Side-chain substitutions in a minibinder designed against a CENP-V/GFA domain-containing protein

The target was a CENP-V/GFA domain-containing protein, with the sequence: MPDISFRTWEGACHCRQIKFEIDAAIDHARICNCSICKMRGALNFRVPQQAFRLLTPWDRLSAYRWGTGSARDYFCQICGISPFRRPREATEEERALTGFQPFSGWAVNLRCIAGLDLINLPKQAIDGNCLPLPGQLP

The binder began as: GPAEPARRLFRRLKELIREEDPDAAANLLSAEGWAALEAIGRPDAWGELFDPIMDVAERQRRGRDPDYDALLRYLSEEEDRALNQ

Modelled complex:
């Protein structure tokens, strides 16, 4: 059974040079089909800014940007693990056309979260190439 | 008053950008920024500060010439919006 309790979770990269916390009830993982998420095998969970705290200096991370978006994929400079990314925000034009609300937050790689049962956690498929999959919910 | 932490935040962020140290600015924003902005009812401004600071930090790390003056002007505009709305 997934642990749906709202609590503080600790996260780290493999070498532990990057440490962070999130406040969440982790009830699912998102599996994004975009090329970078496929290659990492990432299990993503979105948290808003107030629920995320980096405990180590930012200069221990490098960022990878790709495509035309402003999303940043962070990774540890020592071990290469990507513990989280900053997703692209919808532009003002896109929000005006679609009604999407601004999101200021993080997509956390749940593989980096201590004590989380990943095997039994429900997974949701996400079309990261900007095309919704059939049956995919917002 | 309740605005003083935010006034200190913006002053310190601009000082760090003048010193061409956007990583230190990001660390300050991470450590103190949310509480300072929440105290003035503007937690939404956190991302508006973080993203441009990190753009400059990335350019600096990659050896691209960042436009620190443009970032300073942007930070002053955000300060005005956050404190004088």
């Amino acid at each position: 059974m997934p642990d749906i309790s709202f609590r503080t979770w600790e996260g780290a990269c493999h070498c532990r040079q990057i440490k962070f916390e999130i406040d969440a009830a982790i009830d699912h993982a998102r599996i994004c089909n975009c090329s970078i998420c496929k290659m990492r095998g990432a299990l993503n969970f979105r948290v808003p800014q107030q629920a995320f705290r980096l405990l180590t200096p930012w200069d221990r991370l490098s960022a990878y940007r790709w495509g035309t978006g402003s999303a940043r994929d962070y990774f540890c400079q020592i071990c290469g693990i990507s513990p989280f990314r900053r997703p692209r925000e919808a532009t003002e034009e896109e929000r005006a056309l679609t009604g999407f609300q601004p999101f200021s937050g993080w997509a956390v790689n749940l593989r980096c979260i201590a004590g989380l049962d990943l095997i039994n956690l429900p997974k949701q498929a996400i079309d990261g190439n900007c095309l919704p999959l059939p049956g995919q919910l917002p | 008053g309740p605005a003083e932490p935010a006034r200190r935040l913006f002053r310190r962020l601009k000082e760090l950008i003048r010193e061409e140290d956007p990583d230190a600015a990001a660390n300050l924003l991470s450590a103190e920024g949310w509480a300072a902005l929440e105290a003035i009812g503007r937690p939404d401004a956190w991302g508006e500060l973080f993203d441009p600071i990190m753009d400059v930090a990335e350019r600096q790390r990659r050896g691209r010439d960042p436009d620190y003056d443009a970032l300073l002007r942007y930070l002053s505009e955000e300060e005005d919006r956050a404190l004088n709305q």

All structures were computed, and each change in binding reflects a model's assessment of the predicted interface rather than a measurement.

The first variant introduced D23→E + R61→K into the binder. D23, in helix 2, lay against the similarly charged target residue D59, while R61, in helix 3, grazed target W58, D59 and L61. Predicted affinity was essentially unchanged, and the starting design remained the parent sequence, which was replaced only when a variant improved on it. E23 preserved the charge conflict, while K61 formed hydrogen bonds to the target backbone at D59 and L61 without evident net benefit.

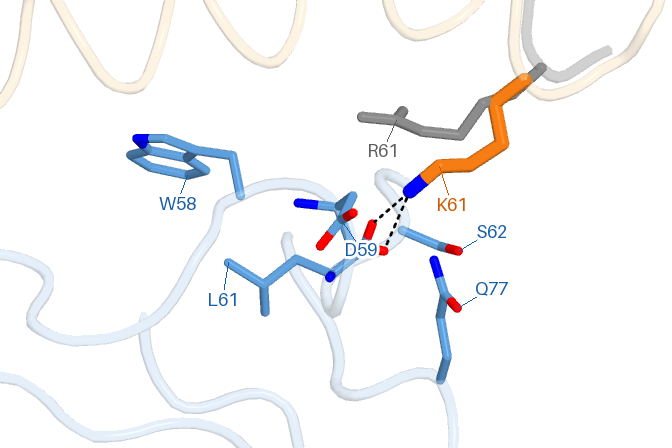
R61→K is shown with the old side chain in gray, the new one in orange, and target W58, D59, L61, S62 and Q77 in blue. Only one of the repeated predictions is pictured each time, with dashes for its possible hydrogen bonds; some don't hold up in repeat predictions, and the text doesn't count them.

In N27→L + W46→S, the original asparagine touched target P57 and hydrogen-bonded to the W58 backbone, and the helix 3 tryptophan rested on target Q49 and W106. This variant was predicted to bind far worse and could not be placed reliably on the target. Loss of the hydrogen bond, the aromatic packing or both may have been responsible.

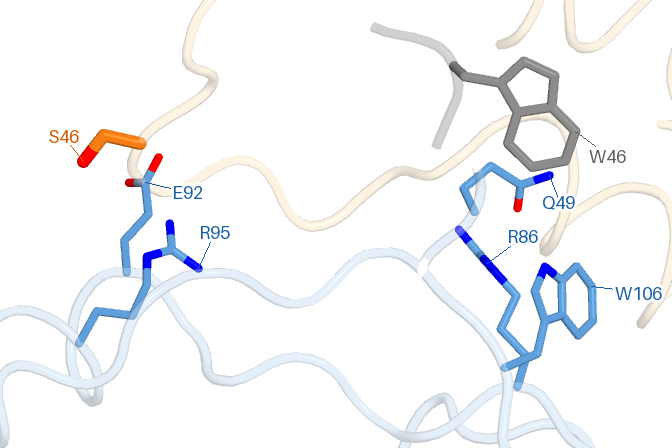
W46→S is overlaid on the parent pose beside target Q49, R86 and W106.

D44→S altered a helix 3 residue with no stable target contact. The predicted effect was neutral. Serine made no lasting contact either, although binder D51 moved away from target E89, and binder E58 lost its salt bridge to target R65.

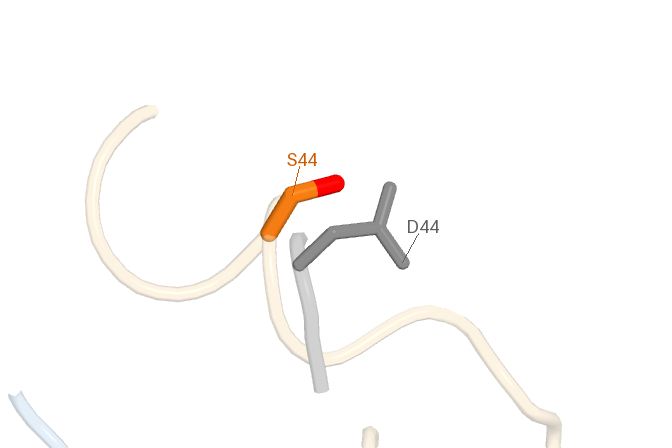
D44→S is shown with no target residue near enough to draw.

D55→Q + R61→L replaced a helix 3 aspartate that formed salt bridges with target R65 and R72, together with the lightly engaged arginine. Predicted affinity fell sharply, and no dependable binding mode emerged. Removing a negative charge opposite the target arginines was a plausible cause, but the leucine may also have contributed.

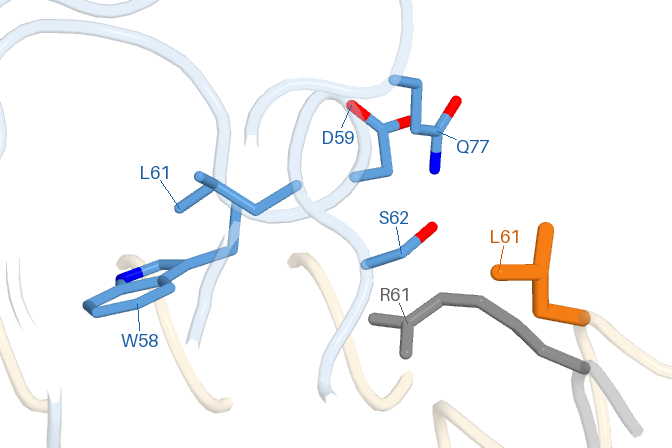
R61→L appears beside target W58, D59 and L61.

S30→Y changed a helix 2 serine that hydrogen-bonded to target W58. The variant underperformed severely in silico, leaving its position on the target uncertain. The rigid aromatic ring probably could not fit where the serine had been.

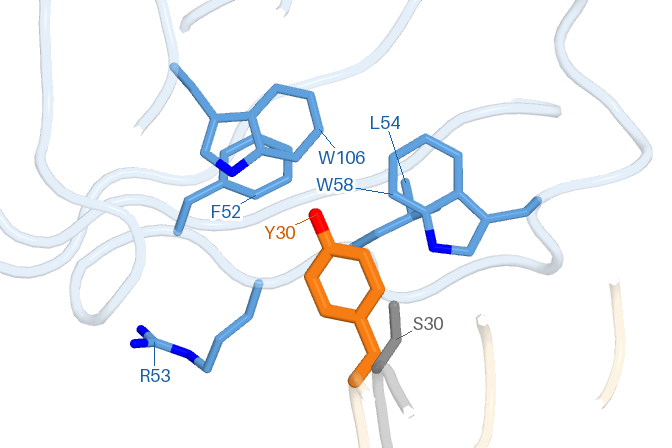
S30→Y is shown among target F52, L54, W58 and W106.

F50→Y added a hydroxyl to the helix 3 ring that nestled among target W58, R86 and W106. The predicted effect was strongly negative, with no well-defined complex. Such sensitivity suggested a snug site that lacked either room or a hydrogen-bonding partner for the hydroxyl.

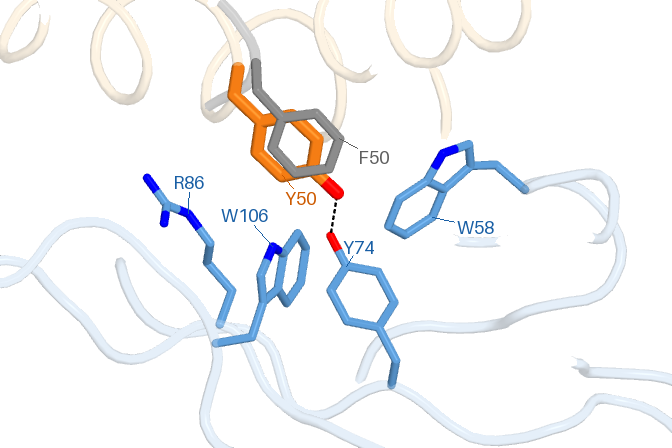
F50→Y is drawn with target W58, Y74, R86 and W106.

A26→V enlarged a helix 2 alanine that lay against target W58. Predicted affinity held steady. Valine touched the same tryptophan, so a little extra nonpolar bulk appeared to be tolerated without offering any advantage.

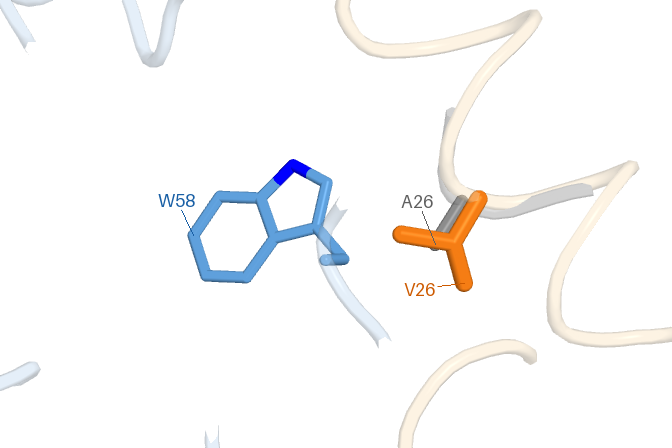
A26→V appears next to target W58.

M54→S shortened a helix 3 side chain that contacted target W58 and Y74. The variant was predicted to bind worse. Serine hydrogen-bonded to Y74 but gave up the methionine's packing, and among other adjustments binder F50 lost contact with target R86. The polar bond apparently did not compensate for the nonpolar surface removed from the aromatic rings.

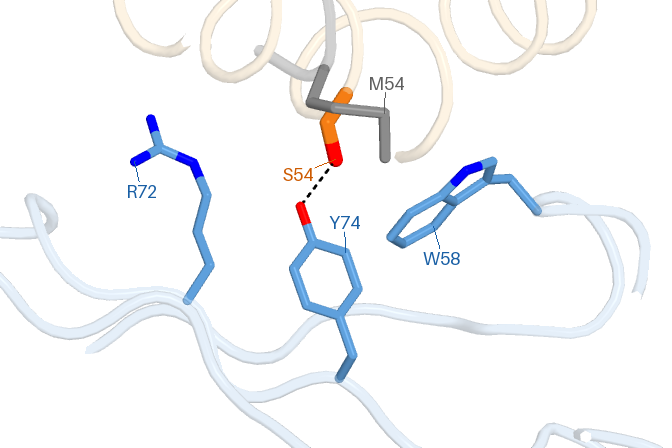
M54→S is shown with target W58, R72 and Y74.

R61→I put a branched side chain in place of the arginine that skimmed target W58, D59 and L61. Predicted affinity fell. Isoleucine found no consistent partner, and neighboring binder R62 lost its hydrogen bond to the backbone of target A63. A shorter, stiffer residue may have been unable to reach this edge of the site.

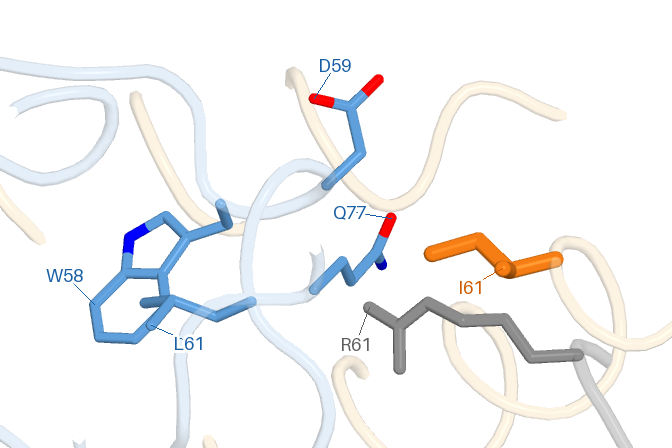
R61→I is drawn near target W58, D59, L61 and Q77.

E19→A + E78→Q removed negative charges from helices 1 and 4, at positions without persistent target contacts. The variant performed about as well as the parent sequence in silico. Neither new residue engaged the target. Elsewhere, binder E48 and D51 no longer lay close to target E89, while binder E58 lost its salt bridge to target R72, changes that may have offset each other.

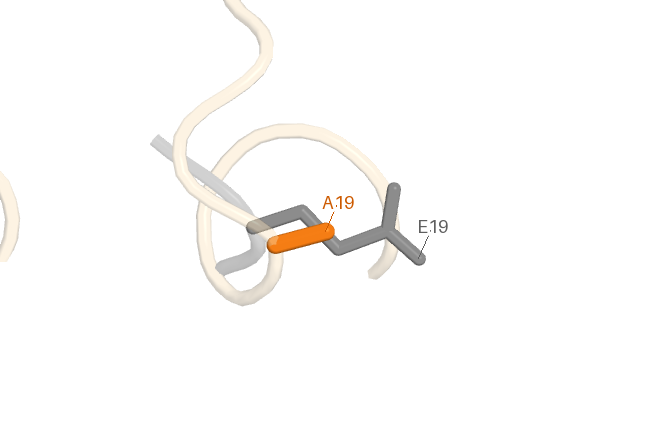
E19→A is shown with no target residue within drawing range.

A26→Q placed a longer, polar side chain at the alanine that abutted target W58. Predicted binding was far weaker, and the model settled on no reliable arrangement. Since valine had been tolerated, the space beside W58 seemed to accept only compact, nonpolar residues.

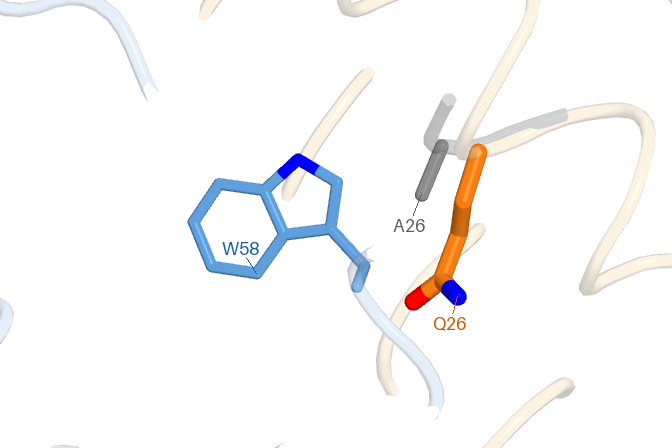
A26→Q appears alongside target W58.

S30→M + G47→W replaced the serine bonded to target W58 and a helix 3 glycine that only brushed target R86 and S104. There was no appreciable change in predicted affinity. M30 lay against target F52, L54 and W58, while W47 spread across target Q49, R86, S104, G105 and W106 and hydrogen-bonded to S104. These gains may have been balanced by loss of the serine's hydrogen bond and of the contact between binder F50 and target R86. Flexibility perhaps let methionine fit where tyrosine had not.

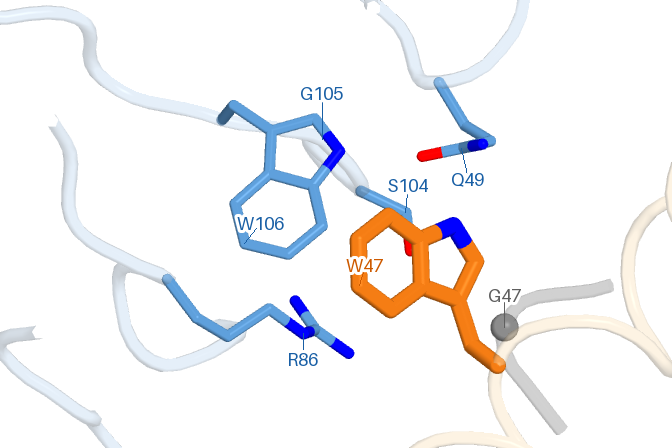
G47→W is shown with target Q49, R86, S104, G105 and W106.

R61→M removed the charge from the residue loosely touching target W58, D59 and L61. The variant was predicted to bind much like the parent sequence. Methionine made glancing contact with target L61, S62 and Q77. Together with the lysine and isoleucine results, this suggested that a long, unbranched chain mattered more here than positive charge.

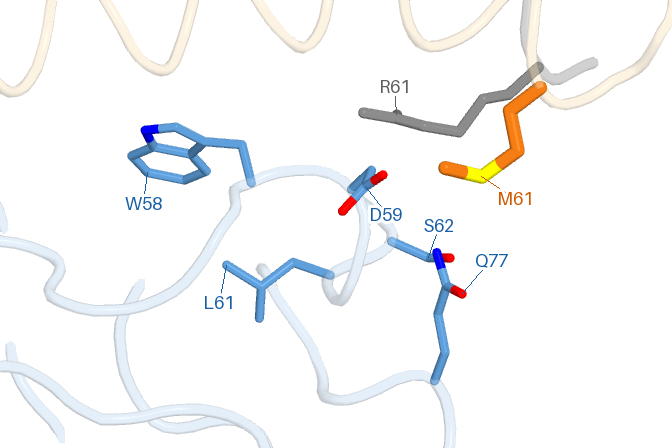
R61→M is drawn beside target L61, S62 and Q77.

D51→Y + R61→K exchanged the helix 3 aspartate that formed salt bridges with target R72 and R86, as well as the peripheral arginine near target L61. Predicted affinity dropped steeply, and the complex could not be modelled with confidence. Because K61 had been tolerated earlier, the tyrosine was the likelier cause, through lost charge pairing or added bulk.

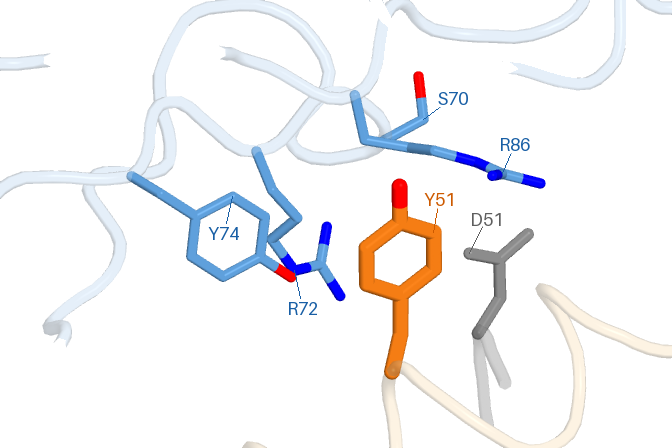
D51→Y appears among target S70, R72, Y74 and R86.

N27→Y + R61→L changed the asparagine that met target P57 and the W58 backbone, along with the arginine at the rim of the site. The predicted effect was large and negative, with no trustworthy placement of the binder. Each variant that put a larger, more hydrophobic residue at position 27 had now fared badly, but so had each carrying L61, and their contributions could not be separated.

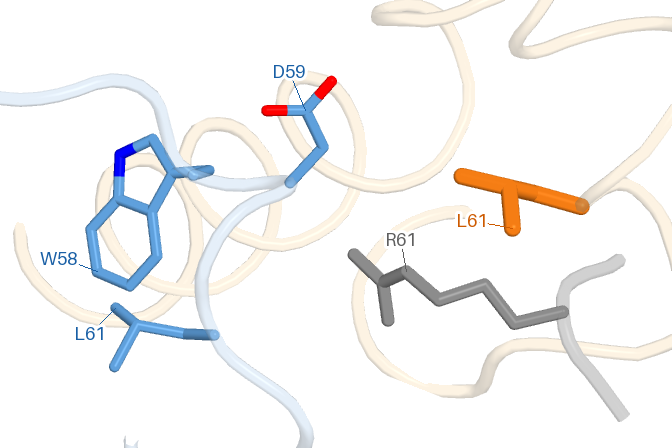
R61→L is superimposed on the parent pose near target W58, D59 and L61.

W34→N exchanged a helix 2 tryptophan lying over target Q49 and Q50 for a small amide. The variant outperformed the starting design in silico and became the parent sequence. N34 hydrogen-bonded to Q49 and binder P43 came against Q50, although binder R62 lost its bond to the target backbone. These polar glutamines were probably better matched by a compact hydrogen-bonding partner than by a bulky ring.

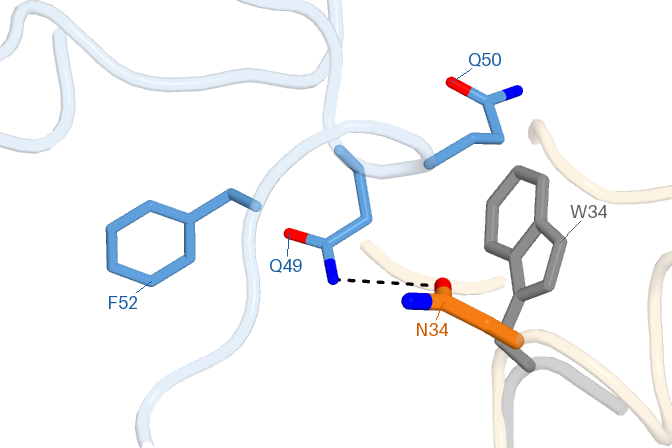
W34→N is shown with target Q49, Q50 and F52.

D23→L + N27→D was made with N34 in place. In that parent sequence, binder D23 sat near the like charge of target D59, and binder N27 hydrogen-bonded to the backbone of target W58. Predicted affinity rose, and both substitutions were carried forward. L23 settled against target W58 and D59, while D27 retained the backbone bond. Exchanging repulsion for packing at position 23 was a reasonable explanation, though neither substitution was tested alone.

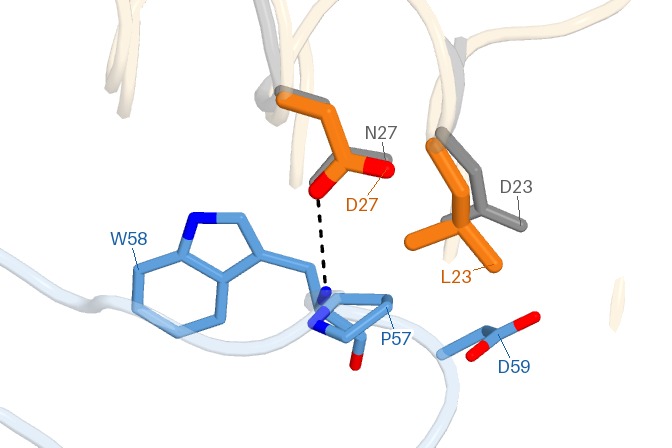
D23→L + N27→D is drawn with target P57, W58 and D59.

E58→P replaced a helix 3 glutamate that lay along target R65 and formed a salt bridge with it. The variant underperformed in silico and was not retained. Proline made no stable contact, and the binder shifted, bringing its R59 to target A63 and Q77 and its Q60 to the backbone of target L61. Both the lost salt bridge and proline's tendency to distort helices may have contributed.

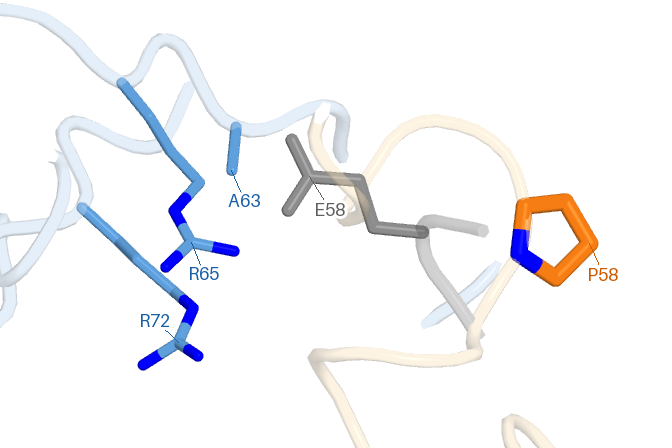
E58→P appears near target A63, R65 and R72.

P43→I changed a helix 3 proline that had no consistent target contact in the current parent sequence. The variant was predicted to bind better, and the substitution was kept. I43 rested on target Q49 and Q50, binder N34 gained a hydrogen bond to the backbone of target F52, and binder F50 reached target Y74. Isoleucine probably filled space beside the glutamines and helped seat the neighboring contacts.

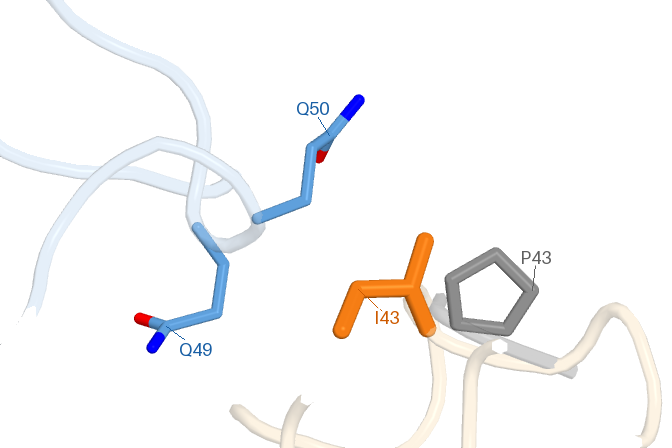
P43→I is shown beside target Q49 and Q50.

The best design overall carried D23→L + N27→D + W34→N + P43→I and was predicted to bind far better than the starting design, with a confidently modelled interface. Its sequence was: GPAEPARRLFRRLKELIREEDPLAAADLLSAEGNAALEAIGRIDAWGELFDPIMDVAERQRRGRDPDYDALLRYLSEEEDRALNQ

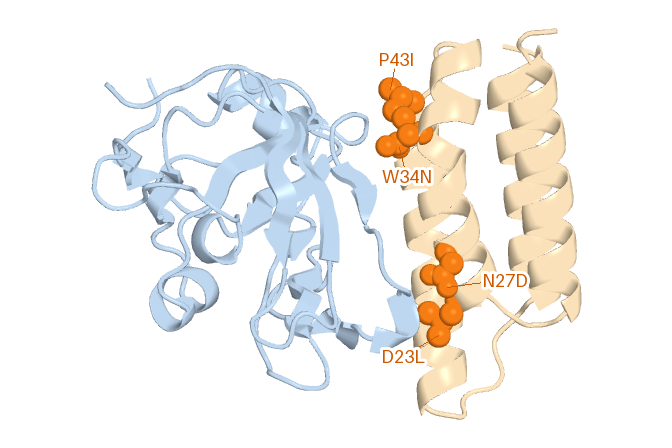
The whole final complex is shown with the target in pale blue, the binder in pale orange and the substituted side chains as orange spheres.

Taken together, the predictions favored a binder whose helices 2 and 3 covered target W58, Y74 and W106 with closely fitting nonpolar side chains. On the binder, this meant phenylalanine at 50, alanine or valine at 26, and methionine rather than serine at 54. Leucine at 23 and tryptophan at 46 suited the same surface, although neither position was varied alone. Binder S30 and an asparagine or aspartate at 27 supplied hydrogen bonds to target W58.

Around this core, the predictions favored acidic residues at binder positions 51, 55 and 58, facing the cluster of target R65, R72 and R86. Target Q49 and Q50 were best matched by a small amide at binder position 34 and isoleucine at 43, while position 61 suited a long, flexible side chain. They argued against tyrosine at binder positions 30 or 50, glutamine at 26, proline at 58 and isoleucine at 61, and, less certainly, against large hydrophobic residues at 27 or loss of the charges at 51 and 55.